# Residue replacements in an antibody Fv against a bacterial Hpt domain-containing protein

Target, an Hpt domain-containing protein: MNSKETIIVGNLKIIIRPDPDLADEAKWYRGQLEEYARSIRDAAHREDFQIVQEIGHRLKGSAVSFGFDEASEIGRFLEQSAKNNDAVSVKKGSDRLSDYLECVELISE

Starting Fv, numbered sequentially along each chain: VH: QVQLVQSGAEVKKPGASVKVSCKASGYTFTSYYMHWVRQAPGQGLEWMGYIYTYKDEIKYNEKFKGKATMTSDTSASTAYMELSSLRSDDTAVYYCARGIHFGLGEGDYWGQGTTVTVSS VL: DIVMTQSPSTLSASVGDRVTITCKASQSIFNFLAWYQQKPGKAPKLLISDADYLRSGVPSRFSGSGSGTEFTLTISSLQPDDFATYFCQQFKGPPATFGQGTKLEIK

This is the structural model for those sequences.
């Protein structure tokens, strides 16, 4: 897995150049991240921390494989925050994931 | 707390239809996927498809396209699966399973199963 | 379809034994794999998500490992309650597919 994020500070764009062998899978996973973010937002509003913990764990363990390194770190933060029943941190992590996805751009070679 | 209660056993003749229900409680029904999985006698598990009620997204295993129809009633927190044109090899236990949120995923809570027997 | 192949099909072991069940995927599924326990007449019970994530309420003697194409479920010290059939499931690509099962017989 050679896909890596390139973070562009100040322009709020996060460029991901997937490994050519995984380009379709990275595009598919980008769609999964949108669904994860929606689910986490809904769960955070309900304070359903079990859902946040489970999705956070999956992000932590899978996102790097598709080149979404920051999503993996946000997943780790969400999982830990949810385990602690920390509603403020869960909201913060949810917002960060949504913001990350607004900035992500996949570039194929 | 999370509970999936399925409708009772059914005995059907070939050519008939059957509609299995799966009533959910203890969680927000529209926040999760509902999967259907079958297990024929003496055989393993086969994934039939899912429905995601938040987006009305349905995905069938191609093997069951045209055989199975999945629907839901969000006001009753109930998922349904209808099997049409039943044949003897449709005899199986049919499970609903709550999918951990988004797309394909594992089932974290399962219904008790509904036995459908198709015999002449 | 991604084919999941389990081994062994049947395993006999004594209480206290360490047992290992393997699951092989026909292509890489990364870590998109779950393990289930099923007792006769009952629905499957999810034991492990994401290849190695132990579900809440599952005894710590259960563990999972692996990634890519080869995965293992380990029971470190077999208990009488562990008599069951075990299934792996991939959820990387549709259709989701299960291994054929491993029947664990306690002797």
């Amino acid at each position: 897995m050679n896909s890596k994020e390139t973070i562009i500070v100040g322009n709020l764009k996060i460029i991901i150049r997937p490994d050519p062998d995984l380009a379709d899978e990275a595009k598919w996973y980008r769609g999964q991240l949108e669904e994860y973010a929606r689910s986490i937002r809904d769960a955070a509003h309900r304070e359903d921390f079990q859902i946040v913990q489970e999705i956070g764990h999956r992000l932590k363990g899978s996102a790097v494989s598709f080149g979404f390194d920051e999503a993996s770190e946000i997943g780790r933060f969400l999982e830990q925050s949810a385990k602690n029943n920390d509603a403020v941190s869960v909201k913060k992590g949810s917002d960060r994931l949504s913001d990350y996805l607004e900035c992500v751009e996949l570039i194929s070679e | 707390q999370v509970q999936l209660v399925q409708s009772g056993a059914e005995v059907k003749k070939p050519g008939a239809s059957v509609k299995v229900s799966c009533k959910a409680s203890g969680y927000t029904f529209t926040s999760y996927y509902m999967h259907w999985v079958r297990q024929a006698p003496g055989q393993g598990l086969e994934w039939m498809g899912y429905i995601y009620t938040y987006k009305d997204e349905i995905k069938y295993n191609e093997k069951f396209k045209g055989k199975a129809t999945m629907t839901s009633d969000t006001s009753a927190s109930t998922a349904y699966m209808e099997l049409s044109s039943l044949r003897s090899d449709d005899t199986a236990v049919y499970y609903c399973a709550r999918g951990i949120h988004f797309g394909l995923g594992e089932g974290d809570y399962w219904g008790q199963g509904t036995t459908v027997t198709v015999s002449s | 379809d991604i084919v999941m192949t389990q081994s062994p099909s049947t395993l006999s072991a004594s209480v206290g034994d360490r047992v290992t069940i393997t699951c092989k995927a026909s292509q890489s599924i990364f870590n998109f794999l779950a393990w289930y326990q099923q007792k006769p007449g009952k629905a499957p019970k999810l034991l492990i998500s994401d290849a190695d994530y132990l579900r809440s309420g599952v005894p710590s003697r259960f563990s999972g490992s692996g990634s890519g194409t080869e995965f293992t479920l380990t029971i470190s010290s077999l208990q009488p309650d562990d008599f069951a059939t075990y299934f792996c499931q991939q959820f990387k690509g549709p259709p989701a597919t299960f291994g054929q099962g491993t029947k664990l017989e306690i002797k």

All structures and outcomes are computed rather than measured, with each effect obtained by comparing predicted interfaces.

## 1. Light F32Y

Light F32 in CDR-L1 packs against target W28 and Y29. Relative to the parent sequence (the best design so far), F32Y sharply reduces predicted binding. No reliable pose emerges, suggesting that this aromatic patch cannot accommodate an added hydroxyl.

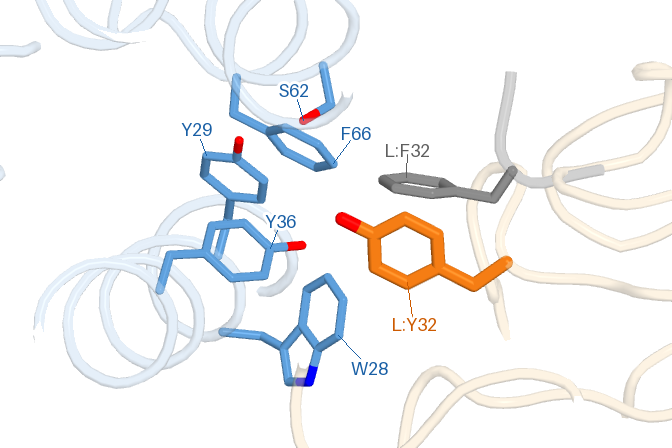
Light F32Y (old side chain gray, new orange) with target W28, Y29, Y36, S62 and F66 (blue). Each close-up shows one of several predicted models, with close polar atoms joined by dashes; the text counts only contacts that most of the models share.

## 2. Heavy H101W

Heavy H101 in CDR-H3 rests on target I55. Predicted binding after H101W is far worse than that of the parent sequence. The Fv cannot be placed with confidence, perhaps because the indole is too bulky.

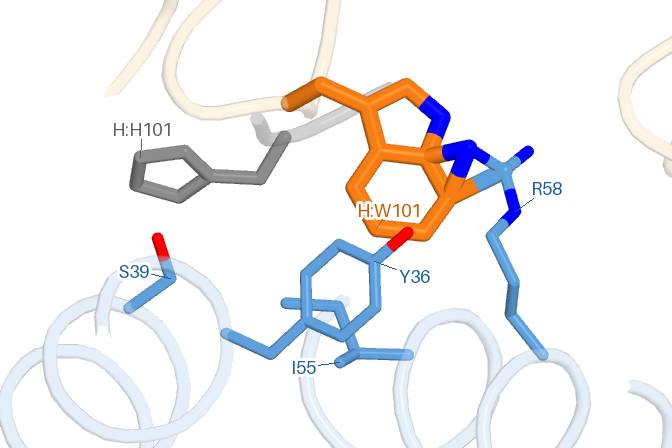
Heavy H101W with target Y36, S39, I55 and R58.

## 3. Heavy F102Y and L104G

In CDR-H3, heavy F102 lies against target E35 and Y36, while heavy L104 makes no consistent contact. Together, F102Y and L104G make for a better predicted binder, and both are carried forward.

Heavy Y102 only grazes target Q32 and E35, and heavy G104 has no steady partner, but heavy Y52 gains packing against target R38, and heavy H101 against target Y36. The loop may settle differently; neither replacement can be credited alone.

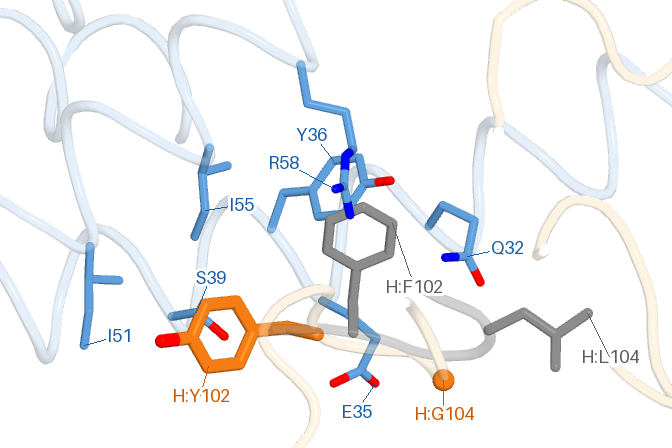
Heavy F102Y and L104G with target Q32, E35, Y36, S39, I51, I55 and R58.

## 4. Heavy Y102L and light Y53L

Heavy Y102 brushes target Q32 and E35; light Y53 in CDR-L2 hydrogen-bonds to target Q53 and packs against target H57. With leucine at both positions, predicted binding is greatly diminished. No dependable pose remains, and losing either tyrosine could be responsible.

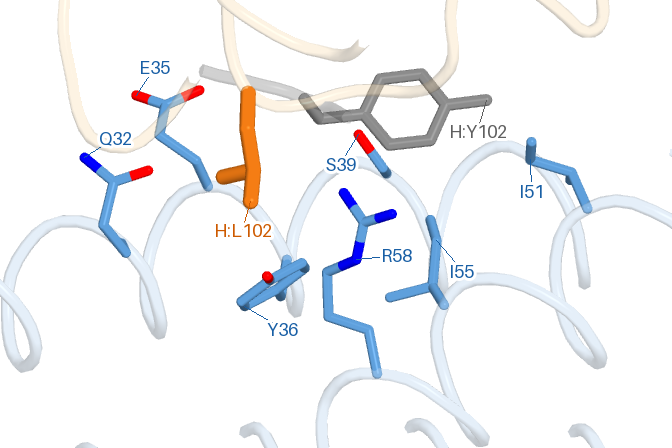
Heavy Y102L with target Q32, E35, Y36, S39, I51, I55 and R58.

## 5. Light Y53F

Light Y53, which contacts target Q53 and H57, loses only its hydroxyl in Y53F. This replacement strongly reduces predicted binding and leaves the pose uncertain. The hydrogen bond to target Q53 probably matters, and its loss could also account for candidate 4.

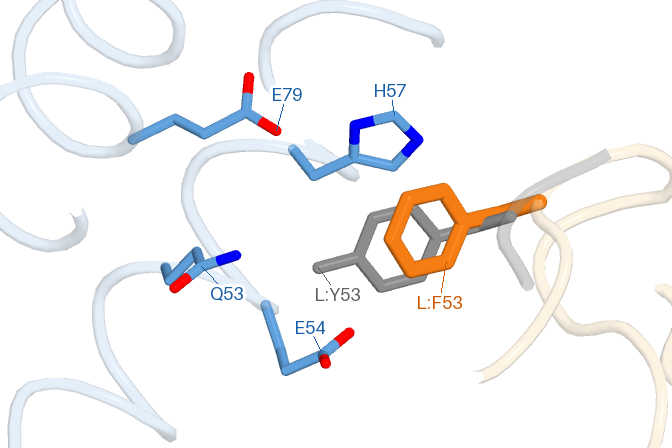
Light Y53F with target Q53, E54, H57 and E79.

## 6. Light K92F

Light K92 in CDR-L3 scarcely reaches target E25 and W28. Modelled binding after K92F is better, and this candidate becomes the parent sequence.

Light F92 packs against both residues, so a ring appears more useful here than a loosely engaged charge. Elsewhere, heavy K55 gains a salt bridge to target E35, heavy Y54 takes over from heavy Y52 in packing against target R38, and light F32 loses contact with target S62.

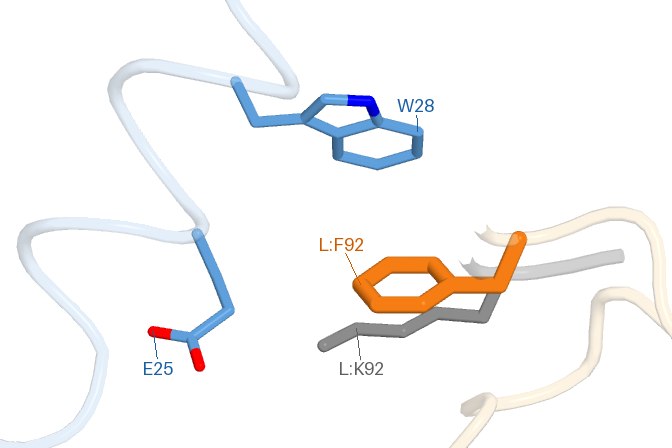
Light K92F with target E25 and W28.

## 7. Heavy S31D

Heavy S31 in CDR-H1 has marginal contact with target R46. S31D makes for a better predicted binder and is kept.

The aspartate forms a salt bridge and a backbone hydrogen bond with target R38, which likely outweigh repulsion from nearby target D42. Heavy Y102 gains a hydrogen bond to target D42 and light F32 regains target S62, although heavy Y32 leaves target I51.

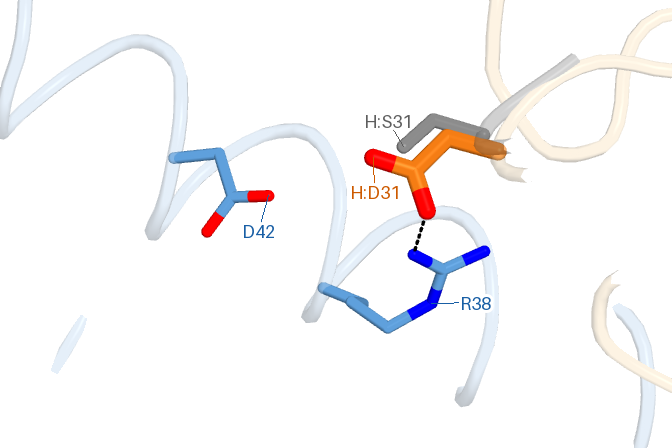
Heavy S31D with target R38 and D42, the old binder superimposed on the new pose.

## 8. Light R55Q

Light R55 in CDR-L2 forms a salt bridge with target E54. Predicted binding is greatly diminished by R55Q. The neutral glutamine finds no lasting contact, and heavy H101 and Y102 lose some of their packing, suggesting that the charge pair helps position the Fv.

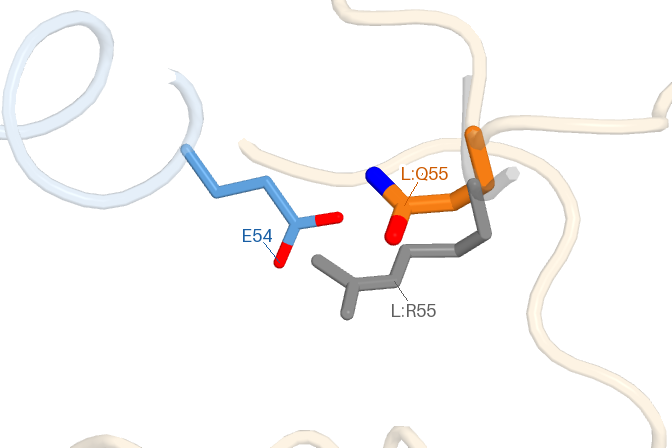
Light R55Q with target E54.

## 9. Light D52Y

Light D52 in CDR-L2 hydrogen-bonds to target H57. D52Y reduces predicted binding relative to the parent sequence. The tyrosine has no stable partner, the pose shifts, and heavy D31 loses its backbone hydrogen bond to target R38. A short hydrogen-bond acceptor seems better suited to the histidine.

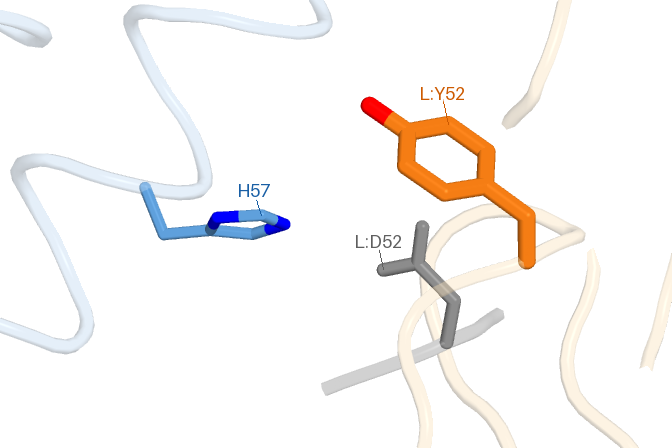
Light D52Y with target H57.

## 10. Heavy E106Q

Heavy E106 in CDR-H3 forms a salt bridge with target R58. Computed binding after E106Q is far worse than that of the parent sequence. Glutamine is similar in size yet only skims the arginine, which points to a need for the negative charge.

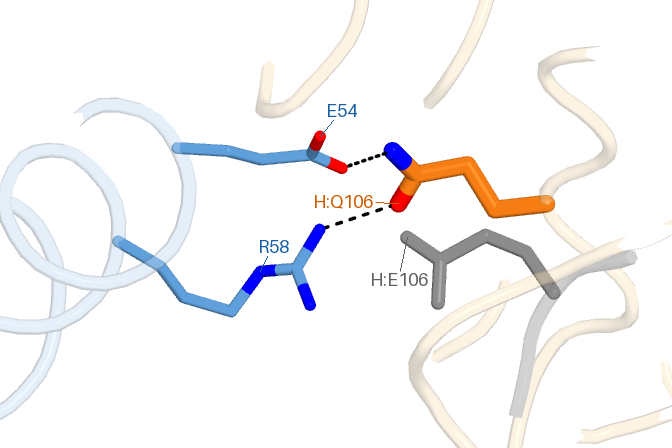
Heavy E106Q with target E54 and R58.

## 11. Light N31T

Light N31 in CDR-L1 lightly touches target G61 and S62. N31T makes for a better predicted binder and enters the parent sequence. Threonine touches the same residues just as lightly, so the contacts do not explain the gain.

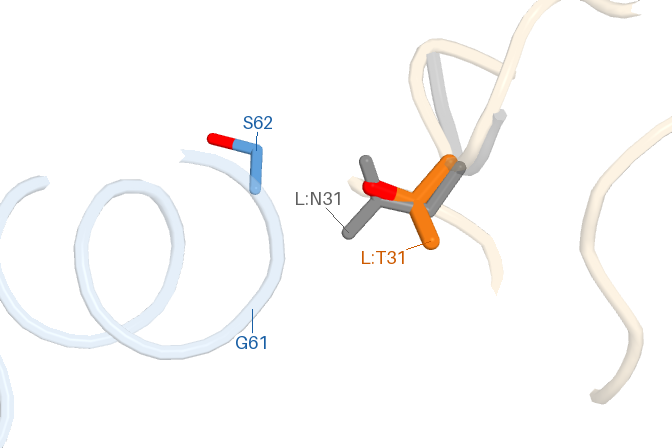
Light N31T with target G61 and S62.

## 12. Heavy H101R

Heavy H101 now packs against target Y36 and I55 and hydrogen-bonds to target R58. Modelled binding is severely diminished by H101R.

The arginine instead engages target S39 and forms a salt bridge with target D42, close to the like charge of target R46, while heavy Y102 moves onto the histidine's former partners. Together with H101W, this suggests that the site prefers a compact side chain.

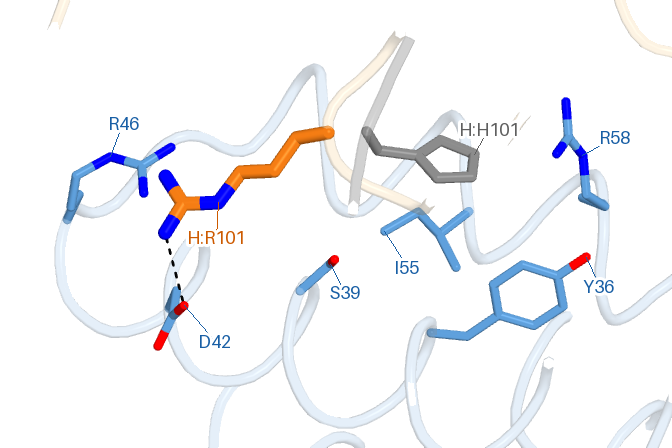
Heavy H101R with target Y36, S39, D42, R46, I55 and R58.

## 13. Heavy Y52F

Heavy Y52 in CDR-H2 hydrogen-bonds to target E35 and R38 and packs against the former. Y52F sharply reduces predicted binding. Phenylalanine makes only glancing contact with target E35, implying that the hydroxyl holds the ring against this charged surface.

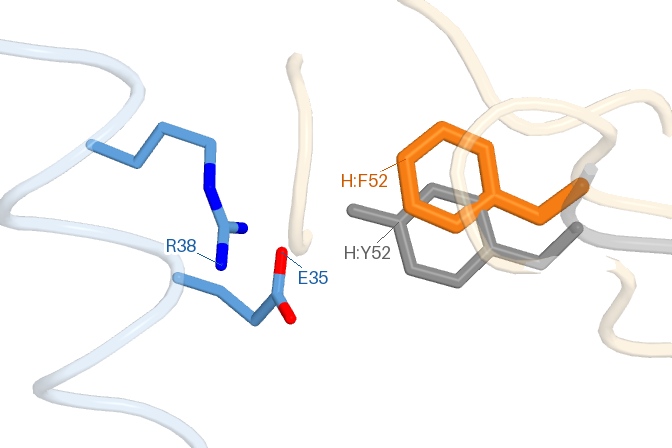
Heavy Y52F with target E35 and R38.

## 14. Light D52Y

Light D52 still hydrogen-bonds to target H57 in the parent sequence, which now includes light N31T. Predicted binding after D52Y is far worse in this background. Again the tyrosine finds no consistent partner and the pose shifts, supporting a positioning role for the aspartate.

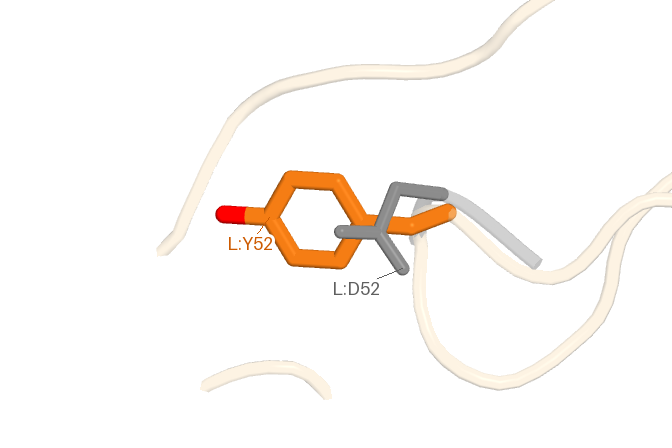
Light D52Y, the old binder superimposed on the new pose, with no target residue close enough to draw.

## 15. Heavy Y52L

Heavy Y52, hydrogen-bonded to target E35 and R38, is replaced by leucine. Y52L makes for a much worse predicted binder. Leucine hardly reaches target E35, and the CDR-H3 contacts rearrange. As with phenylalanine, the missing hydrogen bonds are the likely cause.

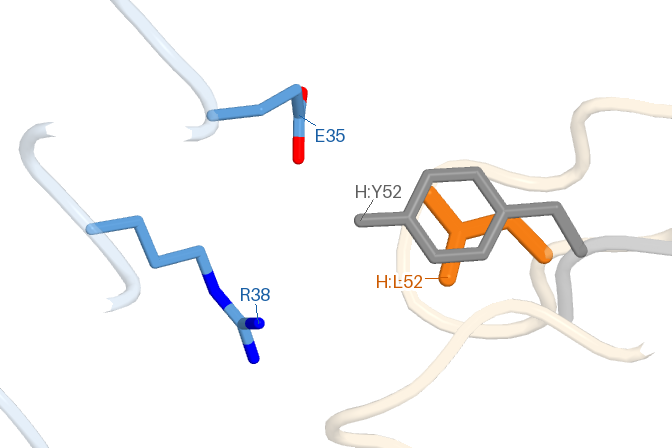
Heavy Y52L with target E35 and R38.

## 16. Heavy E106D

E106D shortens heavy E106, a salt-bridge partner of target R58, by one methylene. Computed binding is greatly diminished by it. The bridge survives, but heavy Y102 loses contacts with target R38, S39 and D42, and heavy D108 approaches the like-charged target E54. Keeping the bridge with a shorter side chain may pull the loop out of place.

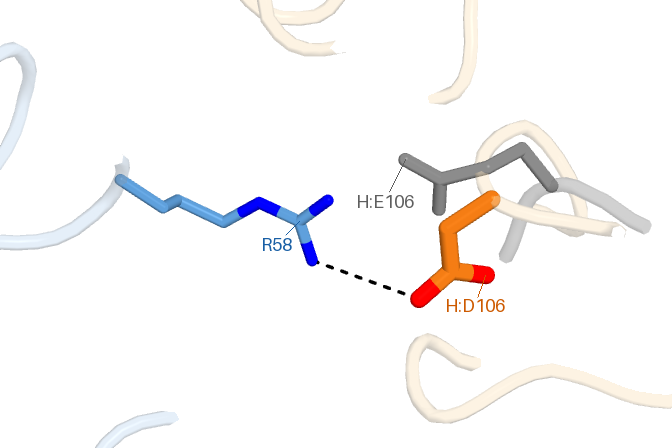
Heavy E106D with target R58.

## 17. Heavy Y54E

Heavy Y54 in CDR-H2 lies against target R38. Y54E reduces predicted binding relative to the parent sequence. Glutamate keeps the packing and adds a salt bridge to that arginine, so the contacts alone do not explain the loss. An aromatic face may suit the arginine better than another acid does.

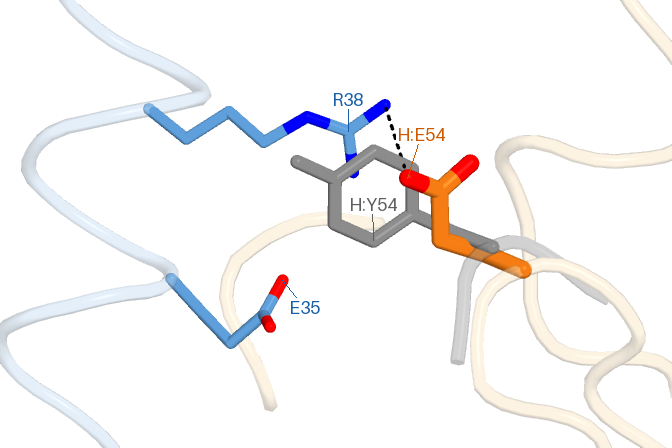
Heavy Y54E with target E35 and R38.

## Final design and target preferences

The best design is candidate 11, carrying heavy S31D, F102Y and L104G with light N31T and K92F. Its interface is confidently modelled, and its predicted binding is far better than that of the starting Fv.

Final sequence: VH: QVQLVQSGAEVKKPGASVKVSCKASGYTFTDYYMHWVRQAPGQGLEWMGYIYTYKDEIKYNEKFKGKATMTSDTSASTAYMELSSLRSDDTAVYYCARGIHYGGGEGDYWGQGTTVTVSS VL: DIVMTQSPSTLSASVGDRVTITCKASQSIFTFLAWYQQKPGKAPKLLISDADYLRSGVPSRFSGSGSGTEFTLTISSLQPDDFATYFCQQFFGPPATFGQGTKLEIK

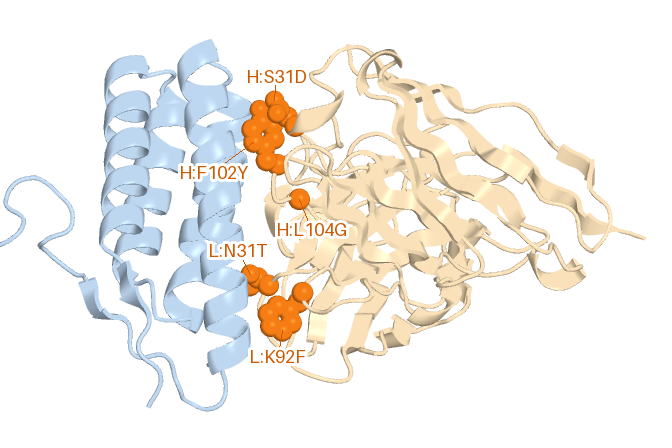
The final complex, with the target pale blue, the binder pale orange and side chains that differ from the start as orange spheres.

The predictions favor complementary charges along the target's helices: heavy E106 and light D50 for target R58, light R55 for target E54, heavy D31 for target R38, and heavy K55 for target E35. They favor phenylalanines at light 32 and 92 against target W28 and F66, with light F30 alongside and light F91 against target R58. Of these positions, heavy 55 and light 30, 50 and 91 are supported by contacts alone.

At polar sites, the predictions favor hydrogen-bonding tyrosines at heavy 52 and light 53, and aspartate at light 52. A compact heavy H101 fits against target Y36 and I55, while heavy Y54 and Y102 pack against target R38.

Changes predicted to be worth avoiding are removing the hydroxyl at heavy 52 or light 53, adding one at light 32, enlarging heavy 101 or light 52, neutralizing light 55, and neutralizing or shortening heavy 106. A new salt bridge is not enough by itself, as heavy H101R and Y54E each form one yet weaken predicted binding.